The target was desulfoferrodoxin from Eubacteriales.

Target sequence: MKQTLTFFRCAHCGAILSELRRGARPLCCGEPMCALTPNAAVASLDRHLPYVEIGGDQLTCRVGIEPHEMTEAHFIEWICLETVKGYQWKRMQLGEDAVPQAEFKIADDLPVACYAYCNLHGLWRTSI

Starting antibody Fv (heavy-chain residues are marked H:, light-chain residues L: and target residues not at all, with each chain numbered sequentially): VH: QVQLQQSGAELVKPGASVKLSCKASGYKFNYYLTQWVKQRPGQGLEWIGEIFQKEGLTNYNQKFKGKATLTVDTSSSTAYMQLSSLTSEDSAVYYCANKVKGLDYWGQGTTLTVSS VL: DVVMTQTPLSLPVSLGDQASISCRSSQSLLDSDGDNLLHWYLQKPGQSPKLLIYKVSKRASGVPDRFSGSGSGTDFTLKISRVEAEDLGVYFCSQSTDDPVTFGGGTKLEIK

Folding the sequences together gives this model.
């Protein structure tokens, strides 16, 4: 059985973790961390769902067909590409990334899903 | 090239329900967000909501919550909109559209007439 | 909801005239990436709407260069430099900056 990439978040300090090997539920701030469910929030799909384009060995993931805003109050924190052999993670930076987009190079691997994390609306996922 | 083919005109009685369909053809259907739009003469265009074809995730205009229900059948590349508790205010042309840069691809529209 | 107001409601023209259609929004349409998410559609008689201009000034594929869009913030304009018979129909502006998407009431371009 293929392991799906899982993210956990601490409700107290906001730490986000993912497992390299499945184990017991992580603890943070004295409590079990919450597993993030992708696509659970009620929010605009056209701005939150990762939009994926593949050209040759390069994959571009943009958060939303209509790009998500990047303001201090409402922004995309990071983008993660899950592949058969692993994952690639890229931080978005306010003031520098006006469009929440990341480019990934894929060699000897296959894309599986693209994830994005919104500070207000949580985790979003588009399978590839 | 995405093409959107909508179901034919409907004549229904008040209080009934109707289910309108929108069949997509073309490359990358599963990556499109299907939009639904209502057009009444004199009322202009109103956005009803959107559905992610690949996973069936929905987002509705608050005005249409409880009136419209959006679903998909991914095996047939068909999106559906069910309209319930029909009144004369629901008489309109209903469009499906796909968003890329704006609403780039539109179906031909389905005329719904609610008449006693 | 963002209210979109178009003027005029009806625009009678002669073929070859310049036409200008105004669209005003109840709030700024500027997105955080610096784009105004204001779009124009043309609905010819008996047809569904078609995308004409997106993000204020960008022409959709196949749209002739006699169509141009301009504006920012809350005031936007669509211009047709020389009207042709195929341009007749109803023009709608639309915003996608704020949920829900909203449309202007339409401007009918018709022969004088």
């Amino acid at each position: 059985m293929k392991q799906t990439l899982t993210f956990f978040r601490c409700a107290h300090c906001g730490a986000i973790l993912s497992e390299l090997r499945r184990g017991a539920r992580p603890l943070c701030c004295g409590e079990p961390m919450c597993a993030l469910t992708p696509n659970a929030a009620v929010a605009s799909l056209d701005r939150h769902l990762p939009y994926v384009e593949i050209g040759g060995d390069q994959l571009t993931c943009r958060v939303g067909i209509e790009p998500h805003e990047m303001t201090e109050a409402h922004f995309i924190e990071w983008i993660c590409l899950e592949t058969v052999k692993g994952y690639q993670w890229k931080r978005m930076q306010l003031g520098e990334d006006a469009v929440p987009q990341a480019e990934f190079k894929i060699a000897d691997d296959l894309p599986v899903a693209c994830y994005a994390y919104c500070n207000l609306h949580g985790l979003w996922r588009t399978s590839i | 090239q995405v093409q959107l083919q909508q179901s034919g005109a409907e004549l229904v009685k008040p209080g009934a329900s109707v289910k309108l369909s929108c069949k997509a053809s073309g490359y990358k259907f599963n990556y499109y967000l299907t939009q639904w739009v209502k057009q009444r003469p004199g009322q202009g265009l109103e956005w009803i909501g959107e559905i992610f074809q690949k996973e069936g995730l929905t987002n509705y205009n608050q005005k249409f919550k409880g009136k419209a229900t959006l679903t998909v059948d991914t095996s047939s590349s068909t999106a559906y909109m069910q309209l319930s508790s029909l009144t004369s205010e629901d008489s309109a042309v209903y469009y499906c559209a796909n968003k890329v840069k704006g609403l780039d691809y539109w179906g031909q529209g389905t005329t719904l007439t609610v008449s006693s | 909801d963002v209210v979109m107001t178009q003027t005029p409601l009806s625009l009678p023209v002669s073929l070859g005239d310049q036409a200008s259609i105004s669209c005003r929004s109840s709030q700024s349409l500027l997105d955080s990436d610096g784009d105004n998410l204001l779009h124009w559609y043309l609905q010819k008689p008996g047809q569904s709407p078609k995308l004409l201009i997106y993000k204020v000034s960008k022409r959709a594929s196949g749209v002739p260069d006699r169509f141009s869009g301009s504006g920012s913030g809350t005031d936007f304009t669509l211009k047709i430099s020389r009207v042709e018979a195929e341009d007749l129909g109803v023009y709608f502006c639309s915003q996608s900056t704020d949920d829900p998407v909203t449309f202007g009431g339409g401007t009918k371009l018709e022969i004088k």

Every structure and outcome below was computed, and none was measured.

## Mutant 1: H:Lys54 and L:Val56

The first mutant changed H:lysine 54 to tyrosine and L:valine 56 to alanine. H:Lys54, in CDR-H2, lay against Ser127 and hydrogen-bonded to its backbone, while L:Val56, in CDR-L2, had no lasting target contact. With both swaps made, the binder was predicted to grip far more loosely than the starting design, which remained the running best. No reliable binding pose emerged. A rigid ring may have fitted poorly in place of the flexible lysine, but neither swap was tested alone.

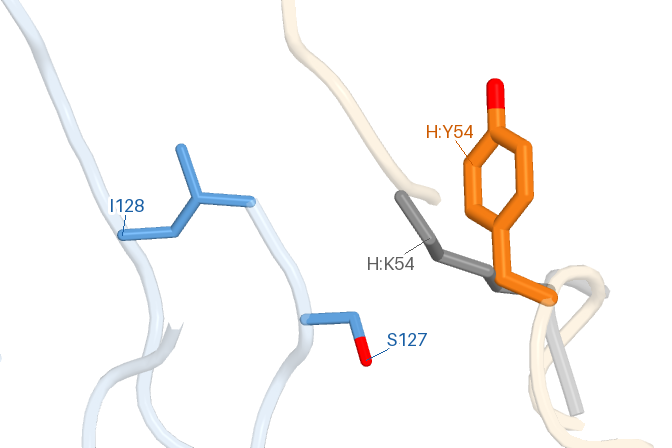
H:lysine 54 to tyrosine beside Ser127 and Ile128, with the old side chain gray, the new one orange and target residues blue. Throughout, dashed lines are the polar contacts of just the one model drawn; the text counts only contacts that most of the models share.

## Mutant 2: H:Thr58 and H:Lys101

H:threonine 58 to valine was paired with H:lysine 101 to arginine. The threonine, in CDR-H2, only grazed Leu45, and the lysine, in CDR-H3, only grazed Glu66. The prediction flagged a large affinity loss, and the pair was dropped. The mutant could not be placed with confidence, and such faint original contacts did not explain the loss.

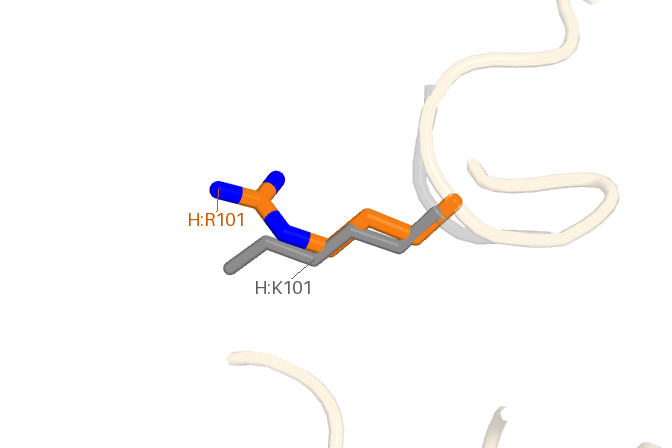
H:lysine 101 to arginine, laid onto the earlier design's pose, with no target residue near enough to draw.

## Mutant 3: H:Leu57 and H:Lys99

Next came H:leucine 57 to glutamate with H:lysine 99 to arginine. H:Leu57 rested on Asn39 and Leu45, and H:Lys99, in CDR-H3, formed salt bridges with Asp46 and Glu66. This binder was predicted to bind more loosely than the running best and was set aside. Its pose was uncertain. Glutamate may have put a charge against nonpolar Leu45, or arginine's broader tip may have disturbed the salt bridges.

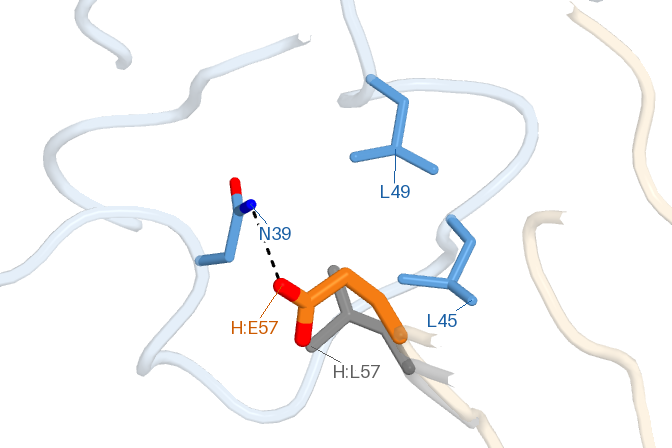
H:leucine 57 to glutamate, with Asn39, Leu45 and Leu49.

## Mutant 4: L:Asp99

L:aspartate 99 to alanine altered a CDR-L3 residue that brushed Ser44. Once it was made, the predicted grip was far looser than that of the running best, which was kept. No dependable pose was found, and so light a contact could not account for the change.

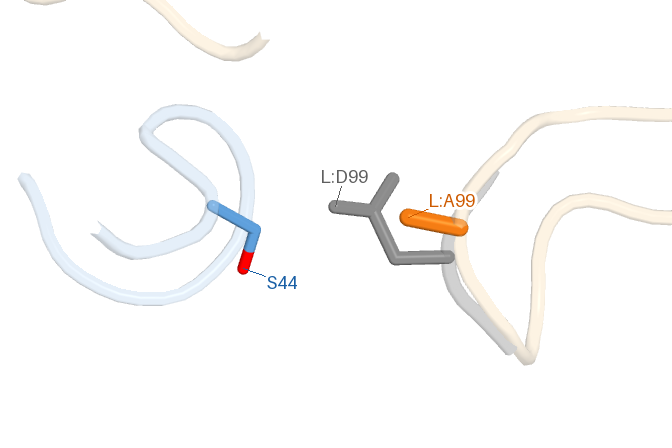
L:aspartate 99 to alanine beside Ser44, laid onto the earlier design's pose.

## Mutant 5: L:Ser32

L:serine 32 to threonine added a methyl group in CDR-L1, where the serine sat against Glu69 and hydrogen-bonded to the backbone of Met70. The model pointed to an affinity loss, so serine stayed. The mutant's placement was unresolved, though a branched side chain may have crowded this close approach to the target's backbone.

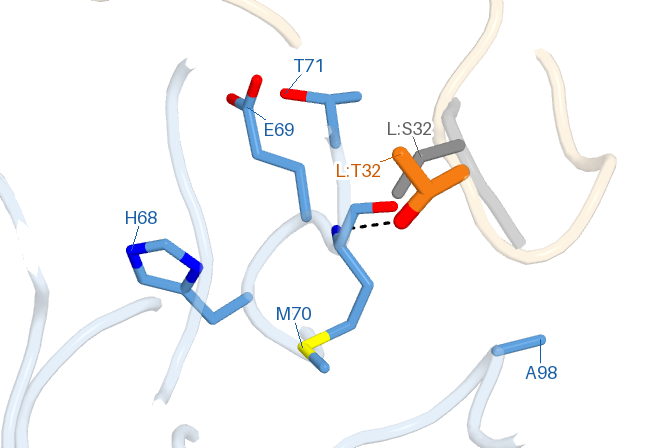
L:serine 32 to threonine, with His68, Glu69, Met70, Thr71 and Ala98.

## Mutant 6: H:Lys101

H:lysine 101 to methionine removed the positive charge that skimmed Glu66. Binding was predicted to be looser than for the running best, and the swap was discarded. Again there was no trustworthy pose. Charge near the acidic target residue may have mattered, but arginine had kept it in the paired swap of mutant 2 without preserving the fit, so the cause remained open.

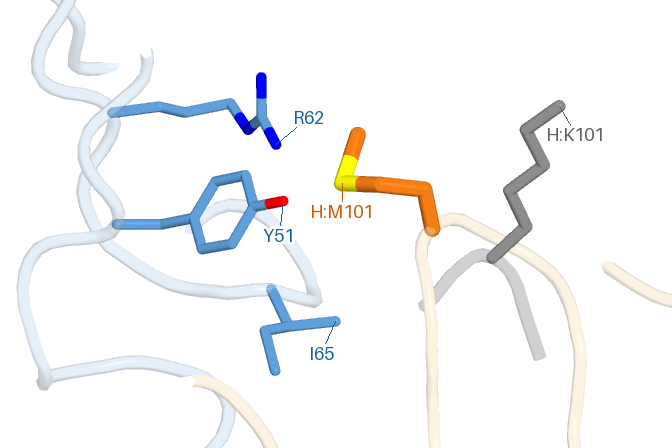
H:lysine 101 to methionine, with Tyr51, Arg62 and Ile65.

## Mutant 7: L:Thr97

L:threonine 97 to tryptophan enlarged a CDR-L3 residue whose backbone hydrogen-bonded to Arg47. With tryptophan in place, the binder was predicted to grip more tightly, and it became the running best.

The bond to Arg47 survived, as a backbone bond can when the side chain changes. However, L:Ser96 lost its own bond to Arg47, L:Ser32 left Glu69, and L:Asp31 and L:Asp33 came near the like charges of Glu69 and Glu66, respectively. These contacts did not explain the gain; the large ring may instead have steadied the loop.

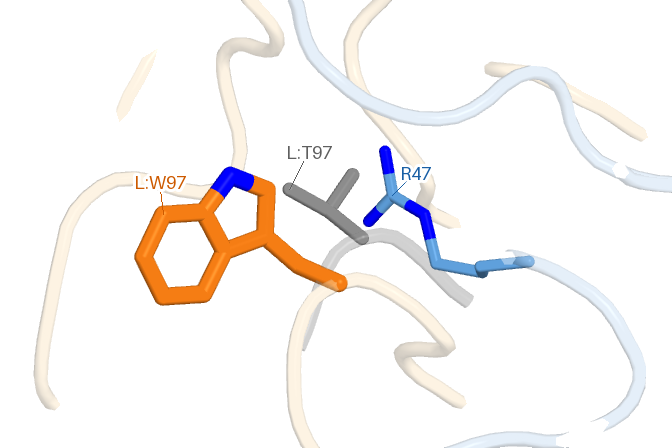
L:threonine 97 to tryptophan beside Arg47.

## Mutant 8: L:Asp99

L:aspartate 99 to alanine was tried on the new running best, in which the aspartate pressed against Ser44. The prediction indicated little change in affinity, and the swap was not retained. Alanine kept the Ser44 contact, and H:Lys99 gained a salt bridge to Glu66. The carboxylate thus seemed dispensable here. The contrast with mutant 4 showed how a swap's effect can depend on the surrounding sequence.

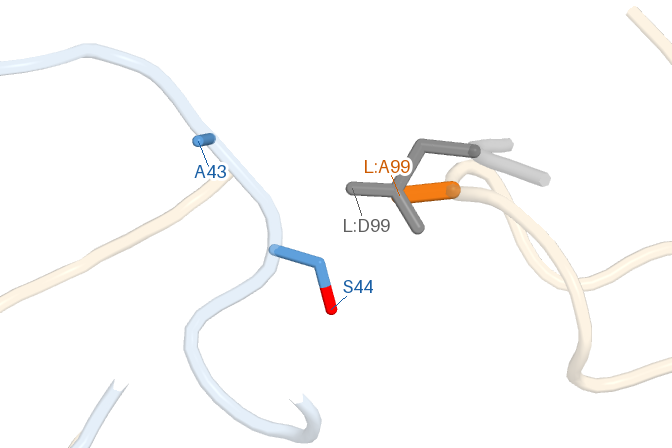
L:aspartate 99 to alanine, with Ala43 and Ser44.

## Mutant 9: H:Leu57

H:leucine 57 to valine shortened the CDR-H2 side chain lying on Asn39 and Leu45. The mutant was predicted to bind about as well as the running best, which stood. Valine reached both partners, suggesting that a smaller nonpolar group sufficed. Elsewhere, H:Lys54 traded its backbone bond with Ser127 for simple packing, L:Ser32 regained Glu69, and H:Leu33 lost Ile65.

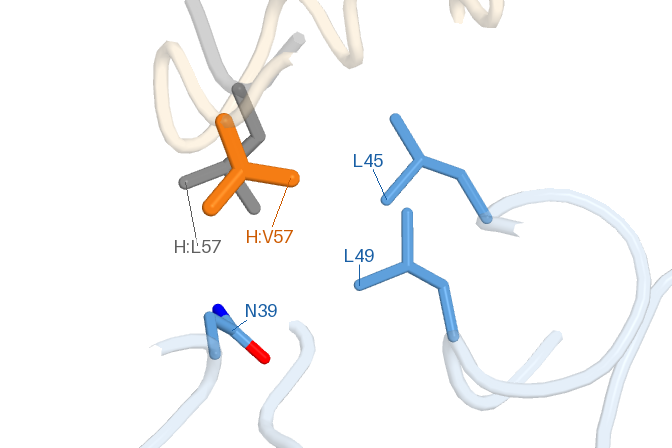
H:leucine 57 to valine, with Asn39, Leu45 and Leu49.

## Mutant 10: H:Phe29

H:phenylalanine 29 to asparagine changed a CDR-H1 residue with no persistent target contact. After the swap, the predicted grip was tighter, and this mutant became the running best.

The asparagine made no lasting contact either, but H:Tyr31 gained hydrogen bonds to Thr126 and the backbone of Pro50. H:Lys54 packed against Ser127 instead of bonding to its backbone. A phenylalanine here commonly anchors CDR-H1 in the antibody core, so its removal may have let the loop settle against the target's strands.

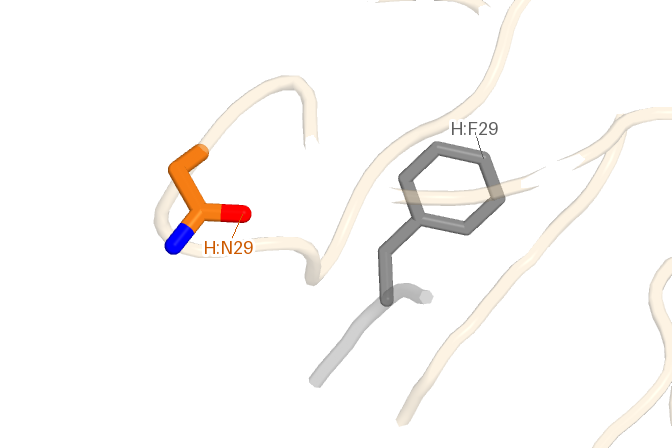
H:phenylalanine 29 to asparagine, with the old binder laid onto the new pose and no target residue near enough to draw.

## Mutant 11: L:Asp31 and L:Ser32

L:aspartate 31 to glutamate accompanied L:serine 32 to tyrosine. The aspartate formed a salt bridge with Arg47 while lying near Glu66 and Glu69, and the serine bonded to the backbone of Met70. A large affinity loss was predicted, and neither swap was kept.

Glutamate held the salt bridge and escaped the like charges, but tyrosine merely grazed Met70 and Thr71. H:Tyr31 exchanged its bonds to Pro50 and Thr126 for one to the Ser127 backbone, and H:Glu50 lost a bond to the Asp46 backbone. Crowding at L:32 would agree with mutant 5, although the glutamate could have contributed.

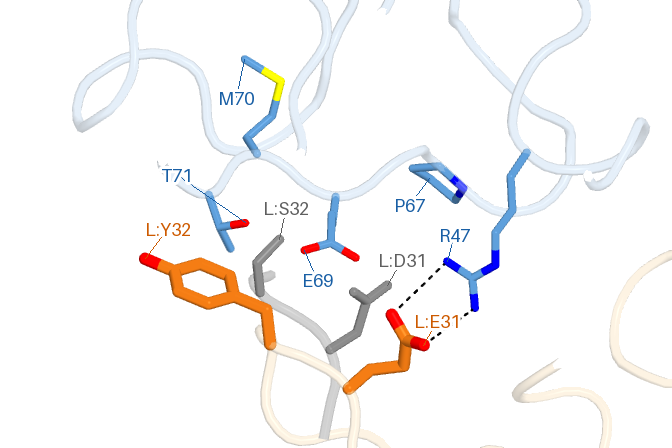
L:serine 32 to tyrosine and L:aspartate 31 to glutamate, with Arg47, Pro67, Glu69, Met70 and Thr71.

## Mutant 12: L:Asp99

L:aspartate 99 to asparagine neutralized the side chain resting on Ser44 while preserving its size. This binder was predicted to bind far more loosely than the running best and was dropped. Asparagine left Ser44 and only brushed Val42, and H:Glu50 lost its bond to the Asp46 backbone. Lost charge alone was an unlikely reason, since alanine had been tolerated in mutant 8. Keeping the Ser44 contact may have mattered more.

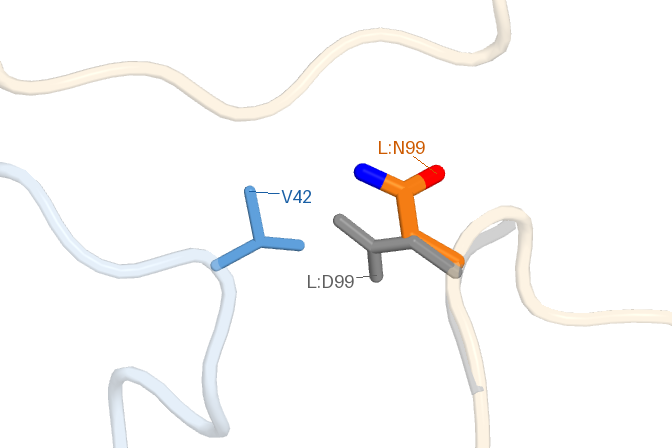
L:aspartate 99 to asparagine near Val42, with the old binder laid onto the new pose.

## Mutant 13: L:Leu37

L:leucine 37 to tyrosine replaced a CDR-L1 residue that lay against Glu66. The resulting grip was predicted to be looser, so the running best kept its leucine. Tyrosine reached both Arg47 and Glu66, while H:Leu57, H:Asn59 and L:Ser96 gained contacts and L:Asp31 and L:Asp33 moved clear of Glu66. Against this, H:Glu50 lost its bond to the Asp46 backbone. These mostly favorable-looking changes left the loss unexplained.

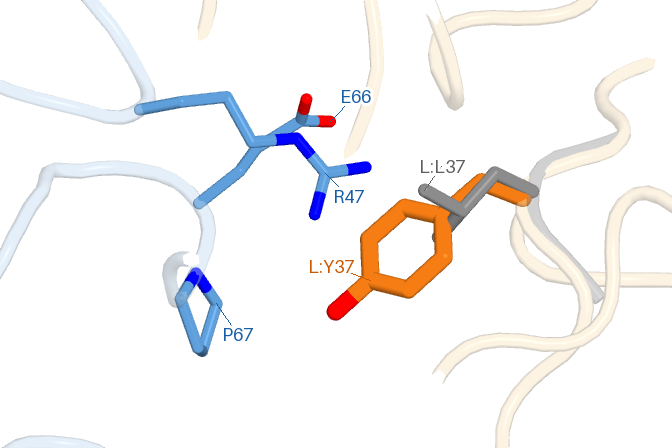
L:leucine 37 to tyrosine, with Arg47, Glu66 and Pro67.

## Mutant 14: H:Tyr31 and L:Trp97

H:tyrosine 31 to valine was combined with L:tryptophan 97 to tyrosine. H:Tyr31 lay against Tyr51, Val52 and Thr126 and hydrogen-bonded to Thr126 and the Pro50 backbone. L:Trp97 held Arg47 through its backbone. The prediction signaled an affinity gain, making this the running best.

L:Tyr97 kept the Arg47 bond, and H:Val31 nestled against Leu49, Tyr51 and Thr126. H:Asn29 now packed against and bonded to Tyr51, and H:Asn30 bonded to the Pro50 backbone. H:Glu50 lost its Asp46 bond, H:Lys54 its packing on Ser127, and H:Glu55 its bond to the Ser127 backbone. The smaller valine may have let both asparagines approach the strands, but the gain could be credited only to the pair of swaps.

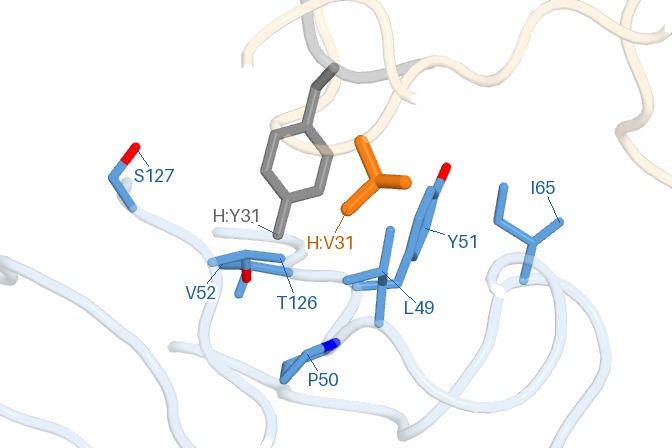
H:tyrosine 31 to valine, with Leu49, Pro50, Tyr51, Val52, Ile65, Thr126 and Ser127.

## What the target favored

Mutant 14 was the best design overall, carrying H:Asn29, H:Val31 and L:Tyr97. It was predicted to bind far better than the starting design, with a confidently modelled interface.

Final sequence: VH: QVQLQQSGAELVKPGASVKLSCKASGYKNNVYLTQWVKQRPGQGLEWIGEIFQKEGLTNYNQKFKGKATLTVDTSSSTAYMQLSSLTSEDSAVYYCANKVKGLDYWGQGTTLTVSS VL: DVVMTQTPLSLPVSLGDQASISCRSSQSLLDSDGDNLLHWYLQKPGQSPKLLIYKVSKRASGVPDRFSGSGSGTDFTLKISRVEAEDLGVYFCSQSYDDPVTFGGGTKLEIK

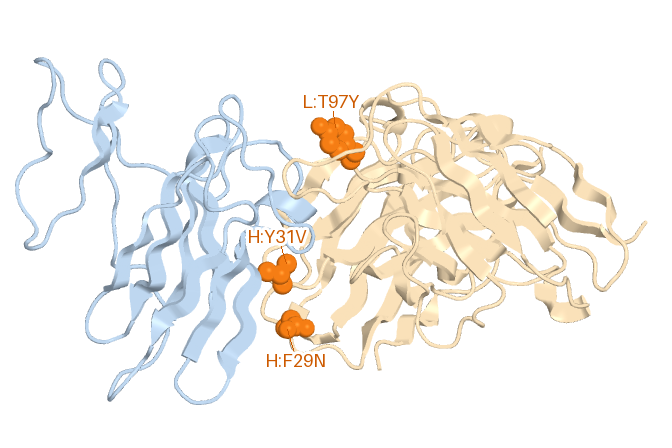
The final complex, with the target pale blue, the binder pale orange and side chains that differ from the start as orange spheres.

The predictions favored small polar side chains at H:29 and H:30 facing the target's strands, with H:Asn30 bonding to Thr126 and the backbones of Pro50, Val52 and Ser127. Compact H:Val31 packed beside them, and H:Lys54 bonded to Ser127. Nonpolar H:Leu33, H:Phe52 and H:Leu57 covered Leu45, Leu49 and Ile65 between them, with valine also acceptable at H:57. H:Glu50 held the Leu45 backbone.

The charged patch was met by opposite charges: H:Lys99 on Asp46 and Glu66, L:Lys55 on Glu66, and L:Asp31 on Arg47. An aromatic residue was favored at L:97, although its bond to Arg47 came from the backbone.

The predictions argued against enlarging L:Ser32 or L:Leu37 and against replacing H:Lys101 or L:Asp99, where alanine was at best neutral. Tyrosine at H:54, glutamate at H:57 and arginine at H:99 were suspect, though each was tried only alongside another swap.